The target is a nucleotidyltransferase, or possibly one domain of it, from an unclassified member of Candidatus Margulisiibacteriota.

Target sequence: MQTPHQIQLDNFKNSFDRLVEVLERNIEDDDIVLDATIQRFEFTFENSWKTIKLVLKDQGIECLSPRECIKQAFRYGWILDEDTFLNLLEARNLTSHTYAKPIALTVYRTIKQNASAFEYLYKKIRELYL

The starting design is an 81-residue minibinder: DEEEEEELEKELEELEDLIRAARLAAKQSGGSNSGEIEEELDAIEEQIEAAAEEGNSEQLEELKEILIAMLESLQESQEQQ

In silico complex, binder last:
Amino acid sequence: MQTPHQIQLDNFKNSFDRLVEVLERNIEDDDIVLDATIQRFEFTFENSWKTIKLVLKDQGIECLSPRECIKQAFRYGWILDEDTFLNLLEARNLTSHTYAKPIALTVYRTIKQNASAFEYLYKKIRELYL
Amino acid sequence: DEEEEEELEKELEELEDLIRAARLAAKQSGGSNSGEIEEELDAIEEQIEAAAEEGNSEQLEELKEILIAMLESLQESQEQQ
Repeated sequence: MQTPHQIQLDNFKNSFDRLVEVLERNIEDDDIVLDATIQRFEFTFENSWKTIKLVLKDQGIECLSPRECIKQAFRYGWILDEDTFLNLLEARNLTSHTYAKPIALTVYRTIKQNASAFEYLYKKIRELYL
Repeated sequence: DEEEEEELEKELEELEDLIRAARLAAKQSGGSNSGEIEEELDAIEEQIEAAAEEGNSEQLEELKEILIAMLESLQESQEQQ
């Protein structure tokens, strides 16, 4: 039987793997690639900060927003560069406003340049439960 | 009237979204000319505020076109990296 943190870690890893798959595609081949990247990023980002929130809760610390959770994760060394994740947070906030293609492309470029930060976070948190 | 007010609010929301996207894109460029872009965006925000107070829809549309062109230029620069 899996623990709640193991289930959340699996959700985070699975969403990240799906994001990586679509990032290997060329957005110029099909507009669907851009849309899929944004959607899979939304899932990955939500899982990333909810993973942080769950782990902090196990230690008696509560973060009530993605920004608070990112700040705490940086303090614990789970995030290498706080600004990288803050840029990902802004990209996530802009996903609700991607009805203009220039905005959607900005979000896409942010995701592509910074997606490795999710992998680093996953590895650091997984080490806590090994 | 209600239709005019609603259209202005929608236009201002689009301009705000474009500004946020341009600031994010400038941060991604790594600081090479990001300070100059941020100053330009600050000036554009001031112009948006003034145009909105005056009800100058033509100026708002011009500013929107400027922001779109800035975003496209920033994205082209990032693609070459």

The site is a mostly helical stretch of the target from Asn87 to Asn114, with Tyr99 in a connecting loop. The binder meets it with its first and third helices. Below, residues numbered 87 and above belong to the target, and lower numbers to the binder. All structures and outcomes here are computed predictions that no experiment has verified.

## Mutant 1: L71E, Q78A

In the starting design, our first running best, Leu71 rests on the target's Pro102, while Gln78 grazes Arg109 and Gln113. With L71E and Q78A, predicted binding deteriorates sharply. The mutant cannot be placed reliably on the target. A charge against the nonpolar proline ring is a plausible cause, though neither mutation is tested alone.

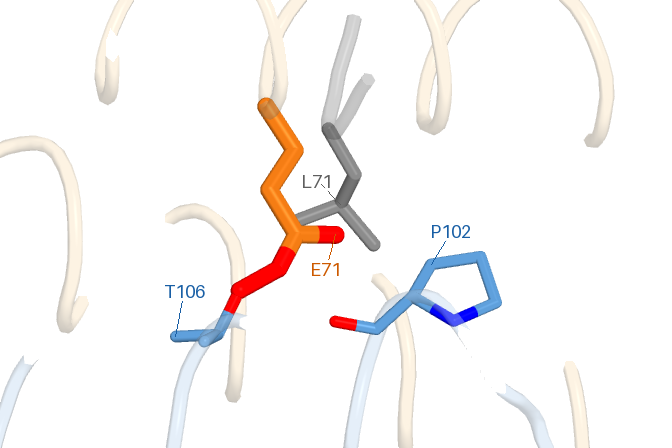
L71E beside target Pro102 and Thr106, with the old side chain gray, the new one orange and target residues blue. Each close-up shows one of several predicted models, with close polar atoms joined by dashes; a bond that most other predictions lack is treated as absent in the text.

## Mutant 2: D17N, Q28M

On the first helix, Asp17 lies against His97 and hydrogen-bonds to Tyr99; Gln28 touches Thr110 and hydrogen-bonds to Asn114. Introducing D17N and Q28M increases predicted affinity, and both carry forward. Asn17 now hydrogen-bonds to His97, and Met28 stretches across Asn87, Thr110 and Gln113. Polar residues have carbon surfaces too, which a flexible methionine may cover well, but either mutation could supply the gain.

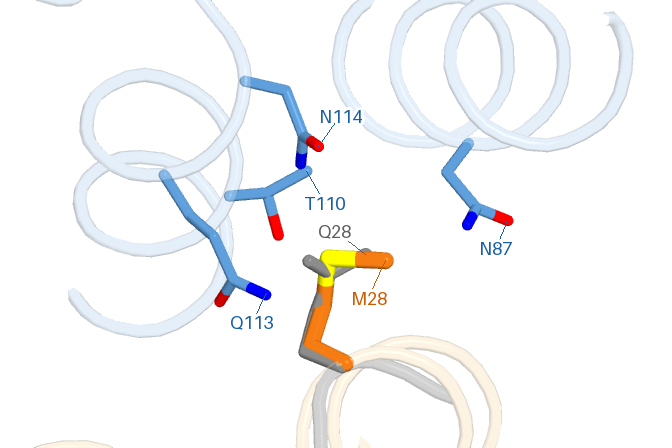
Q28M with target Asn87, Thr110, Gln113 and Asn114.

## Mutant 3: K27Q, M28Q

Lys27 only brushes Asn87, while Met28 covers Asn87, Thr110 and Gln113. Changing both to glutamine is classed as strongly affinity-reducing in the prediction. Gln27 remains peripheral, and Gln28 recovers its hydrogen bond to Asn114 but packs only against Thr110. That bond appears to be a poor substitute for methionine's broader coverage.

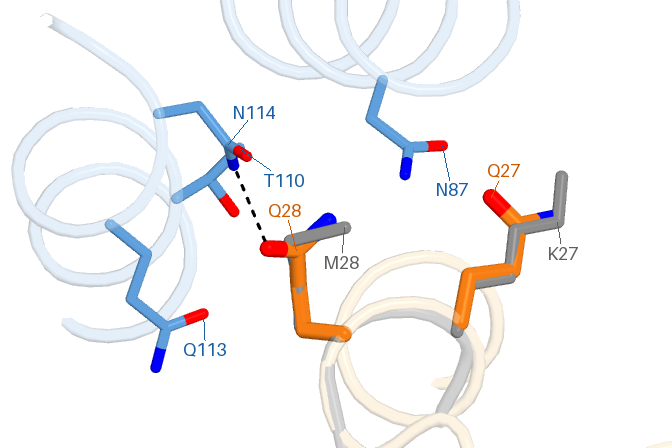
M28Q and K27Q with target Asn87, Thr110, Gln113 and Asn114.

## Mutant 4: L24I, M28Q

Leu24, on the first helix, nestles among Asn87, Glu90, Ala91, Thr106 and Thr110, a turn away from Met28. L24I with M28Q is a large loss for predicted binding, and no trustworthy complex emerges. Isoleucine branches closer to the backbone and may fit badly, but M28Q also features in the previous loss and could explain much of this one.

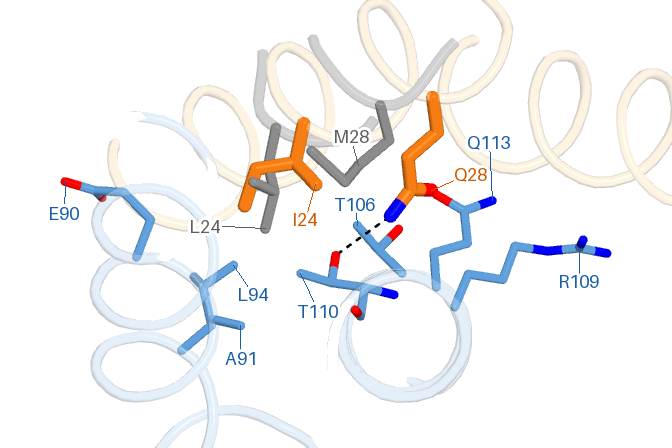
L24I and M28Q amid target residues including Glu90, Ala91, Thr106 and Thr110.

## Mutant 5: A21K, E79R

Ala21 sits against Ile103, and Glu79, just past the third helix, forms a salt bridge with Arg109. With A21K and E79R, modelled binding falls far below the running best. The binder's placement becomes uncertain. Lysine probably lacks room, and arginine would turn an attraction to Arg109 into a repulsion.

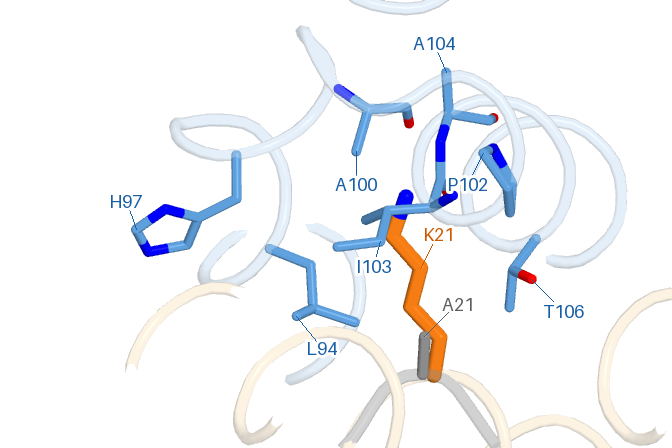
A21K laid onto the earlier design's pose, near target Leu94, His97, Ile103 and Thr106.

## Mutant 6: E13Q, K27I

Glu13 and Lys27 make only glancing contact with His97 and Asn87, respectively. Introducing E13Q and K27I leaves predicted affinity about unchanged, and neither is kept. Gln13 has no lasting contact, and Ile27 still just reaches Asn87. This tolerance at position 27 suggests that M28Q drives the loss in mutant 3.

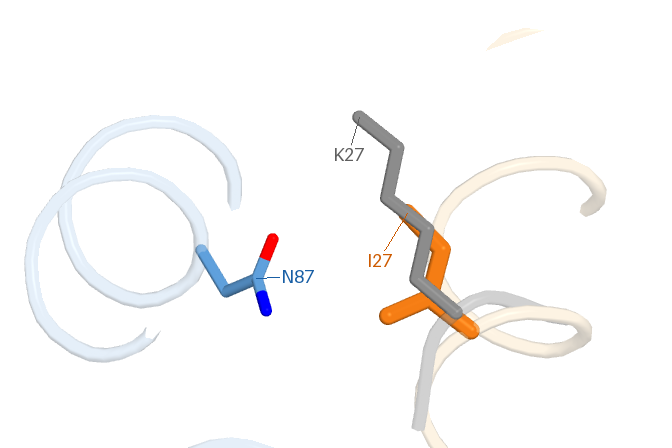
K27I beside target Asn87.

## Mutant 7: L18F, A21F

Leu18 and Ala21 both lean on Ile103 from the first helix. The double phenylalanine mutant is predicted to be strongly affinity-reducing, with no dependable bound arrangement. Hydrophobic side chains must also fit, and two bulky rings may hold the helix away from the target.

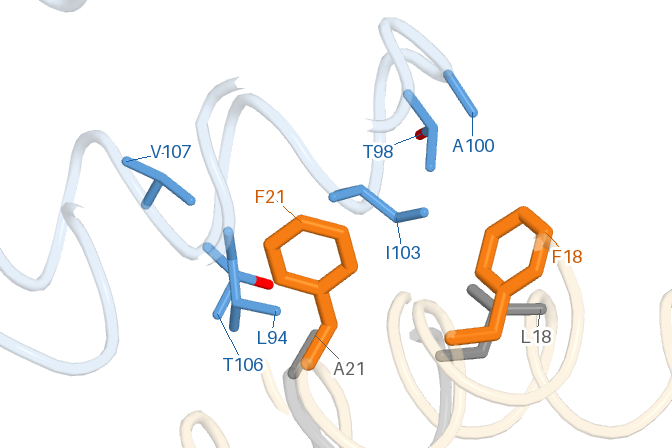
A21F and L18F near target Leu94, Ile103, Thr106 and Val107.

## Mutant 8: E39A, Q75L

Glu39, on the second helix, has no stable contact with the target. Gln75, on the third, hydrogen-bonds to Thr106 and the Pro102 backbone and touches Leu105 and Arg109. E39A with Q75L is a gain for predicted binding and becomes the running best. Leu75 packs against Pro102 and Leu105, with a backbone hydrogen bond to Arg109. Since Ala39 stays out of contact, matching leucine to this nonpolar patch is the likelier explanation.

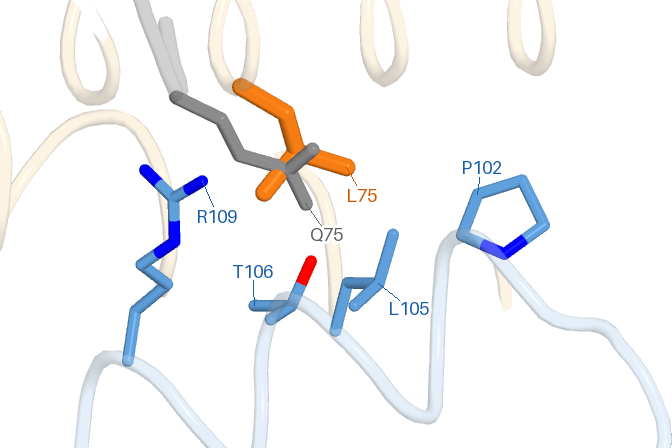
Q75L with target Pro102, Leu105, Thr106 and Arg109.

## Mutant 9: L24F, A25N

Leu24 occupies its niche by Ala91, and neighbouring Ala25 scarcely reaches Thr106. With L24F and A25N, computed binding deteriorates greatly. Phe24 trades Ala91 for Leu94, and Asn25 hydrogen-bonds to Thr106. Elsewhere, Glu14 gains Tyr99 and Arg20 gains Leu94, while Ala21 exchanges Ile103 for Leu94. The larger side chains may shift the helix into a poorer fit despite the new contacts.

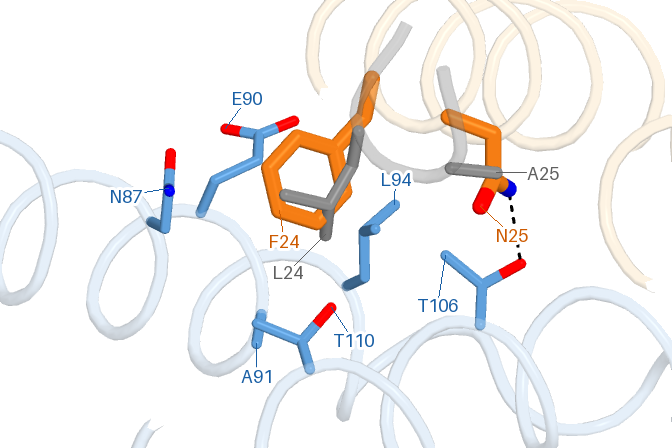
L24F and A25N with target Asn87, Glu90, Ala91, Leu94, Thr106 and Thr110.

## Mutant 10: E14T, L75Q

Glu14 skims Tyr99, and Leu75 covers Pro102 and Leu105. Introducing E14T and L75Q decreases predicted affinity. Thr14 remains marginal, while Gln75 regains its hydrogen bonds to Thr106 and the Pro102 backbone. A polar group must shed water to make such bonds, which may leave them worth less here than leucine's packing.

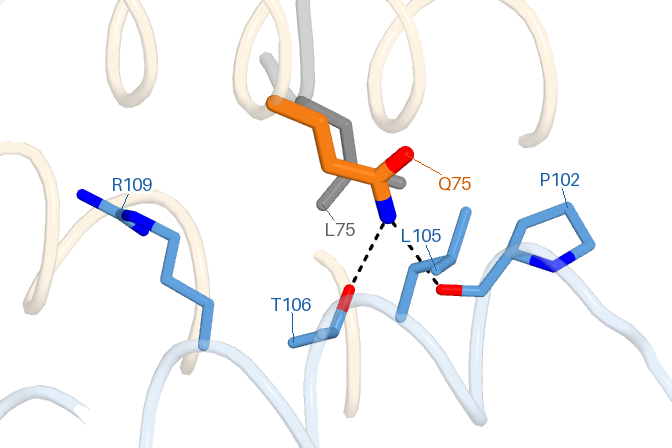
L75Q with target Pro102, Leu105, Thr106 and Arg109.

## Mutant 11: K27E, M28R

Lys27 lies at the edge of Asn87, and Met28 spans Asn87, Thr110 and Gln113. The prediction classes K27E with M28R as affinity-reducing. Glu27 makes little contact. Arg28 hydrogen-bonds to Gln113 and lies against Thr110 and Arg109, so repulsion between the two arginines probably contributes.

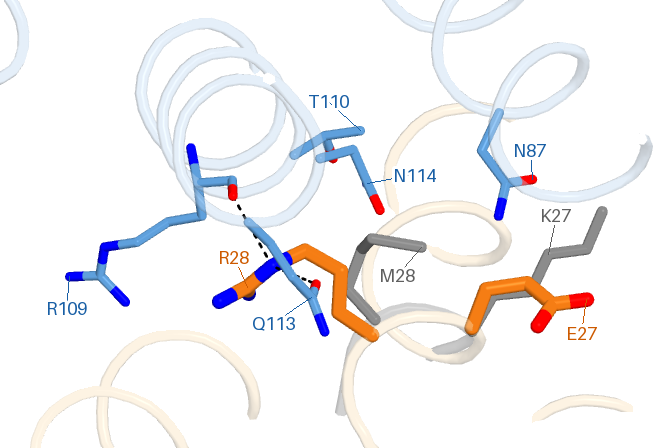
M28R and K27E near target Asn87, Arg109, Thr110 and Gln113.

## Mutant 12: N17G, E76S

Asn17 touches and hydrogen-bonds to His97; Glu76, on the third helix, has no persistent target partner. N17G with E76S is predicted to be roughly binding-neutral and is not carried forward. Gly17 only grazes Leu94, His97 and Ile103, Ser76 stays free, and Glu14 settles against Tyr99. The hydrogen bond to His97 seems dispensable.

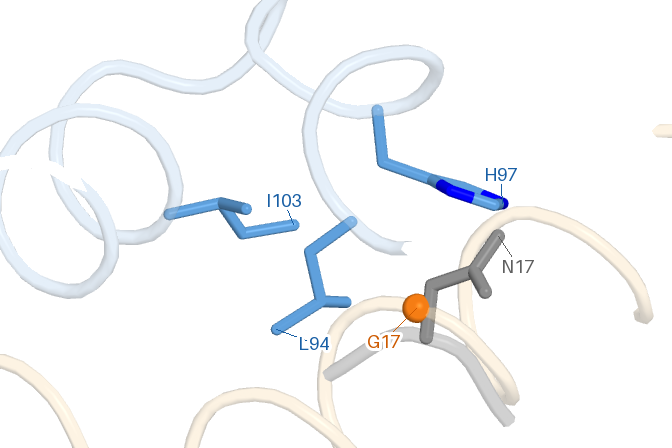
N17G with target Leu94, His97 and Ile103.

## Mutant 13: L71H, L75Q

Leu71 and Leu75 share Pro102, and Leu75 also meets Leu105. With L71H and L75Q, modelled binding holds steady, so the running best stands. His71 keeps the proline contact, Gln75 packs against Leu105, and Ala21 gains Thr106. The contacts do not clearly explain the difference from mutant 10: histidine's ring may compensate for L75Q here, or E14T may be costly there.

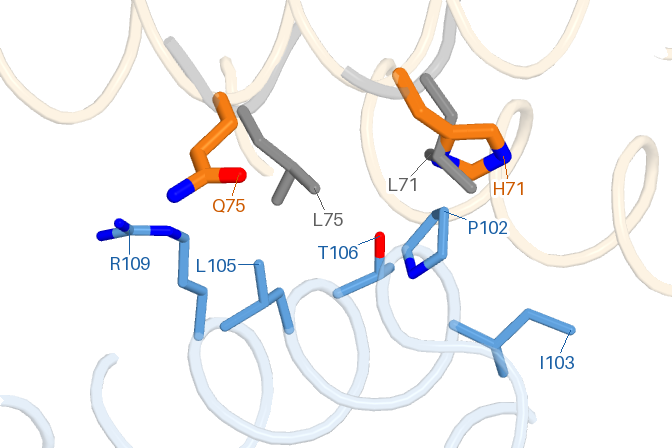
L75Q and L71H near target Pro102, Ile103, Leu105 and Thr106.

## Mutant 14: E14L, N17A

Glu14 is at the fringe of Tyr99, and Asn17 hydrogen-bonds to His97. Introducing E14L and N17A increases predicted affinity, giving a new running best. Leu14 lies against Tyr99 and Ala17 against His97. Ala21 moves from Ile103 to Thr106, and Leu75 loses Pro102. Given the tolerance for glycine at 17, leucine against the aromatic ring is a plausible source of the gain, though it is not isolated.

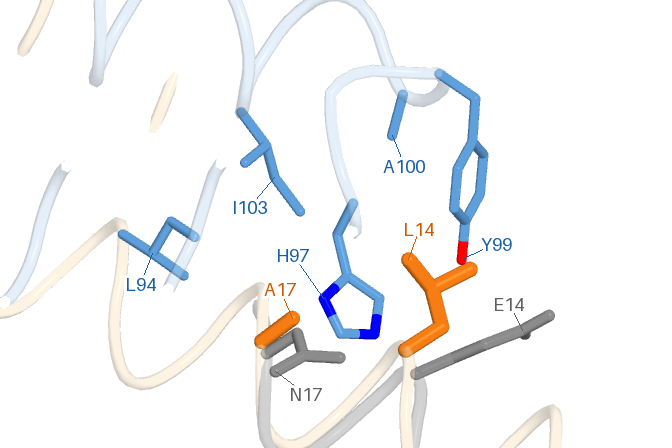
N17A and E14L near target Leu94, His97, Tyr99 and Ile103.

## Mutant 15: A21E, E72S

Ala21 now rests on Thr106, while Glu72 lightly contacts Pro102. A21E with E72S is computed to be strongly affinity-reducing, and the mutant finds no convincing position on the target. Glutamate at 21 would probably force both bulk and charge into a tight space.

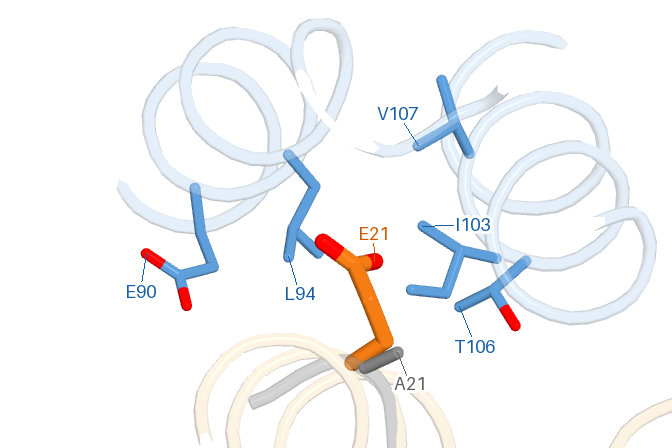
A21E laid onto the earlier design's pose, near target Glu90, Leu94, Ile103 and Thr106.

## Mutant 16: L24R, L71E

Leu24 remains surrounded by Asn87, Glu90, Ala91, Thr106 and Thr110, and Leu71 rests on Pro102. L24R with L71E is a large loss for predicted binding. The complex is too uncertain to show new contacts, but both mutations put a charge where leucine had packed, and either could be responsible.

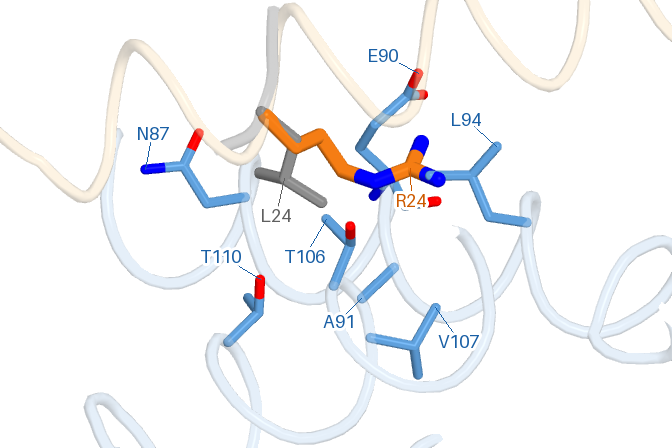
L24R laid onto the earlier design's pose, near target Asn87, Glu90, Ala91, Thr106 and Thr110.

## What the target wants

The overall best is mutant 14, which carries E14L, D17A, Q28M, E39A and Q75L relative to the start. It is predicted to bind far better than the starting design, through a confidently modelled interface.

Final sequence: DEEEEEELEKELELLEALIRAARLAAKMSGGSNSGEIEAELDAIEEQIEAAAEEGNSEQLEELKEILIAMLESLLESQEQQ

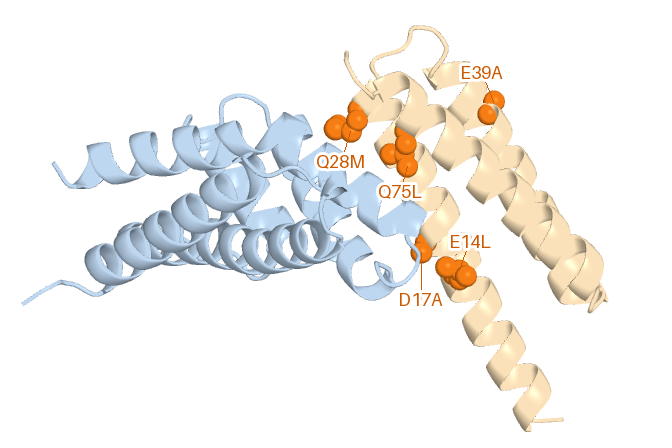
The final complex, with the target pale blue, the binder pale orange and side chains that differ from the start as orange spheres.

The predictions favor a largely nonpolar face on the binder's first helix: leucine at 14 against Tyr99, leucine at 18 against Ile103, alanine at 21 by Thr106, leucine at 24 by Ala91, and methionine at 28 across Asn87, Thr110 and Gln113. A small residue suffices at 17, and Arg20 forms a salt bridge with Glu90, though its value is untested. On the third helix, they favor uncharged packing at 71 against Pro102 and leucine at 75 against Leu105, although histidine and glutamine together are tolerated there. Positions 13, 27 and 76 appear permissive.

The predictions disfavor enlarging Ala21, replacing Leu24, placing glutamate at 71, and exchanging Met28 for glutamine or arginine. Because every mutant pairs two mutations, these assignments remain inferences. Overall, they favor close-fitting nonpolar side chains over added hydrogen bonds or sheer bulk.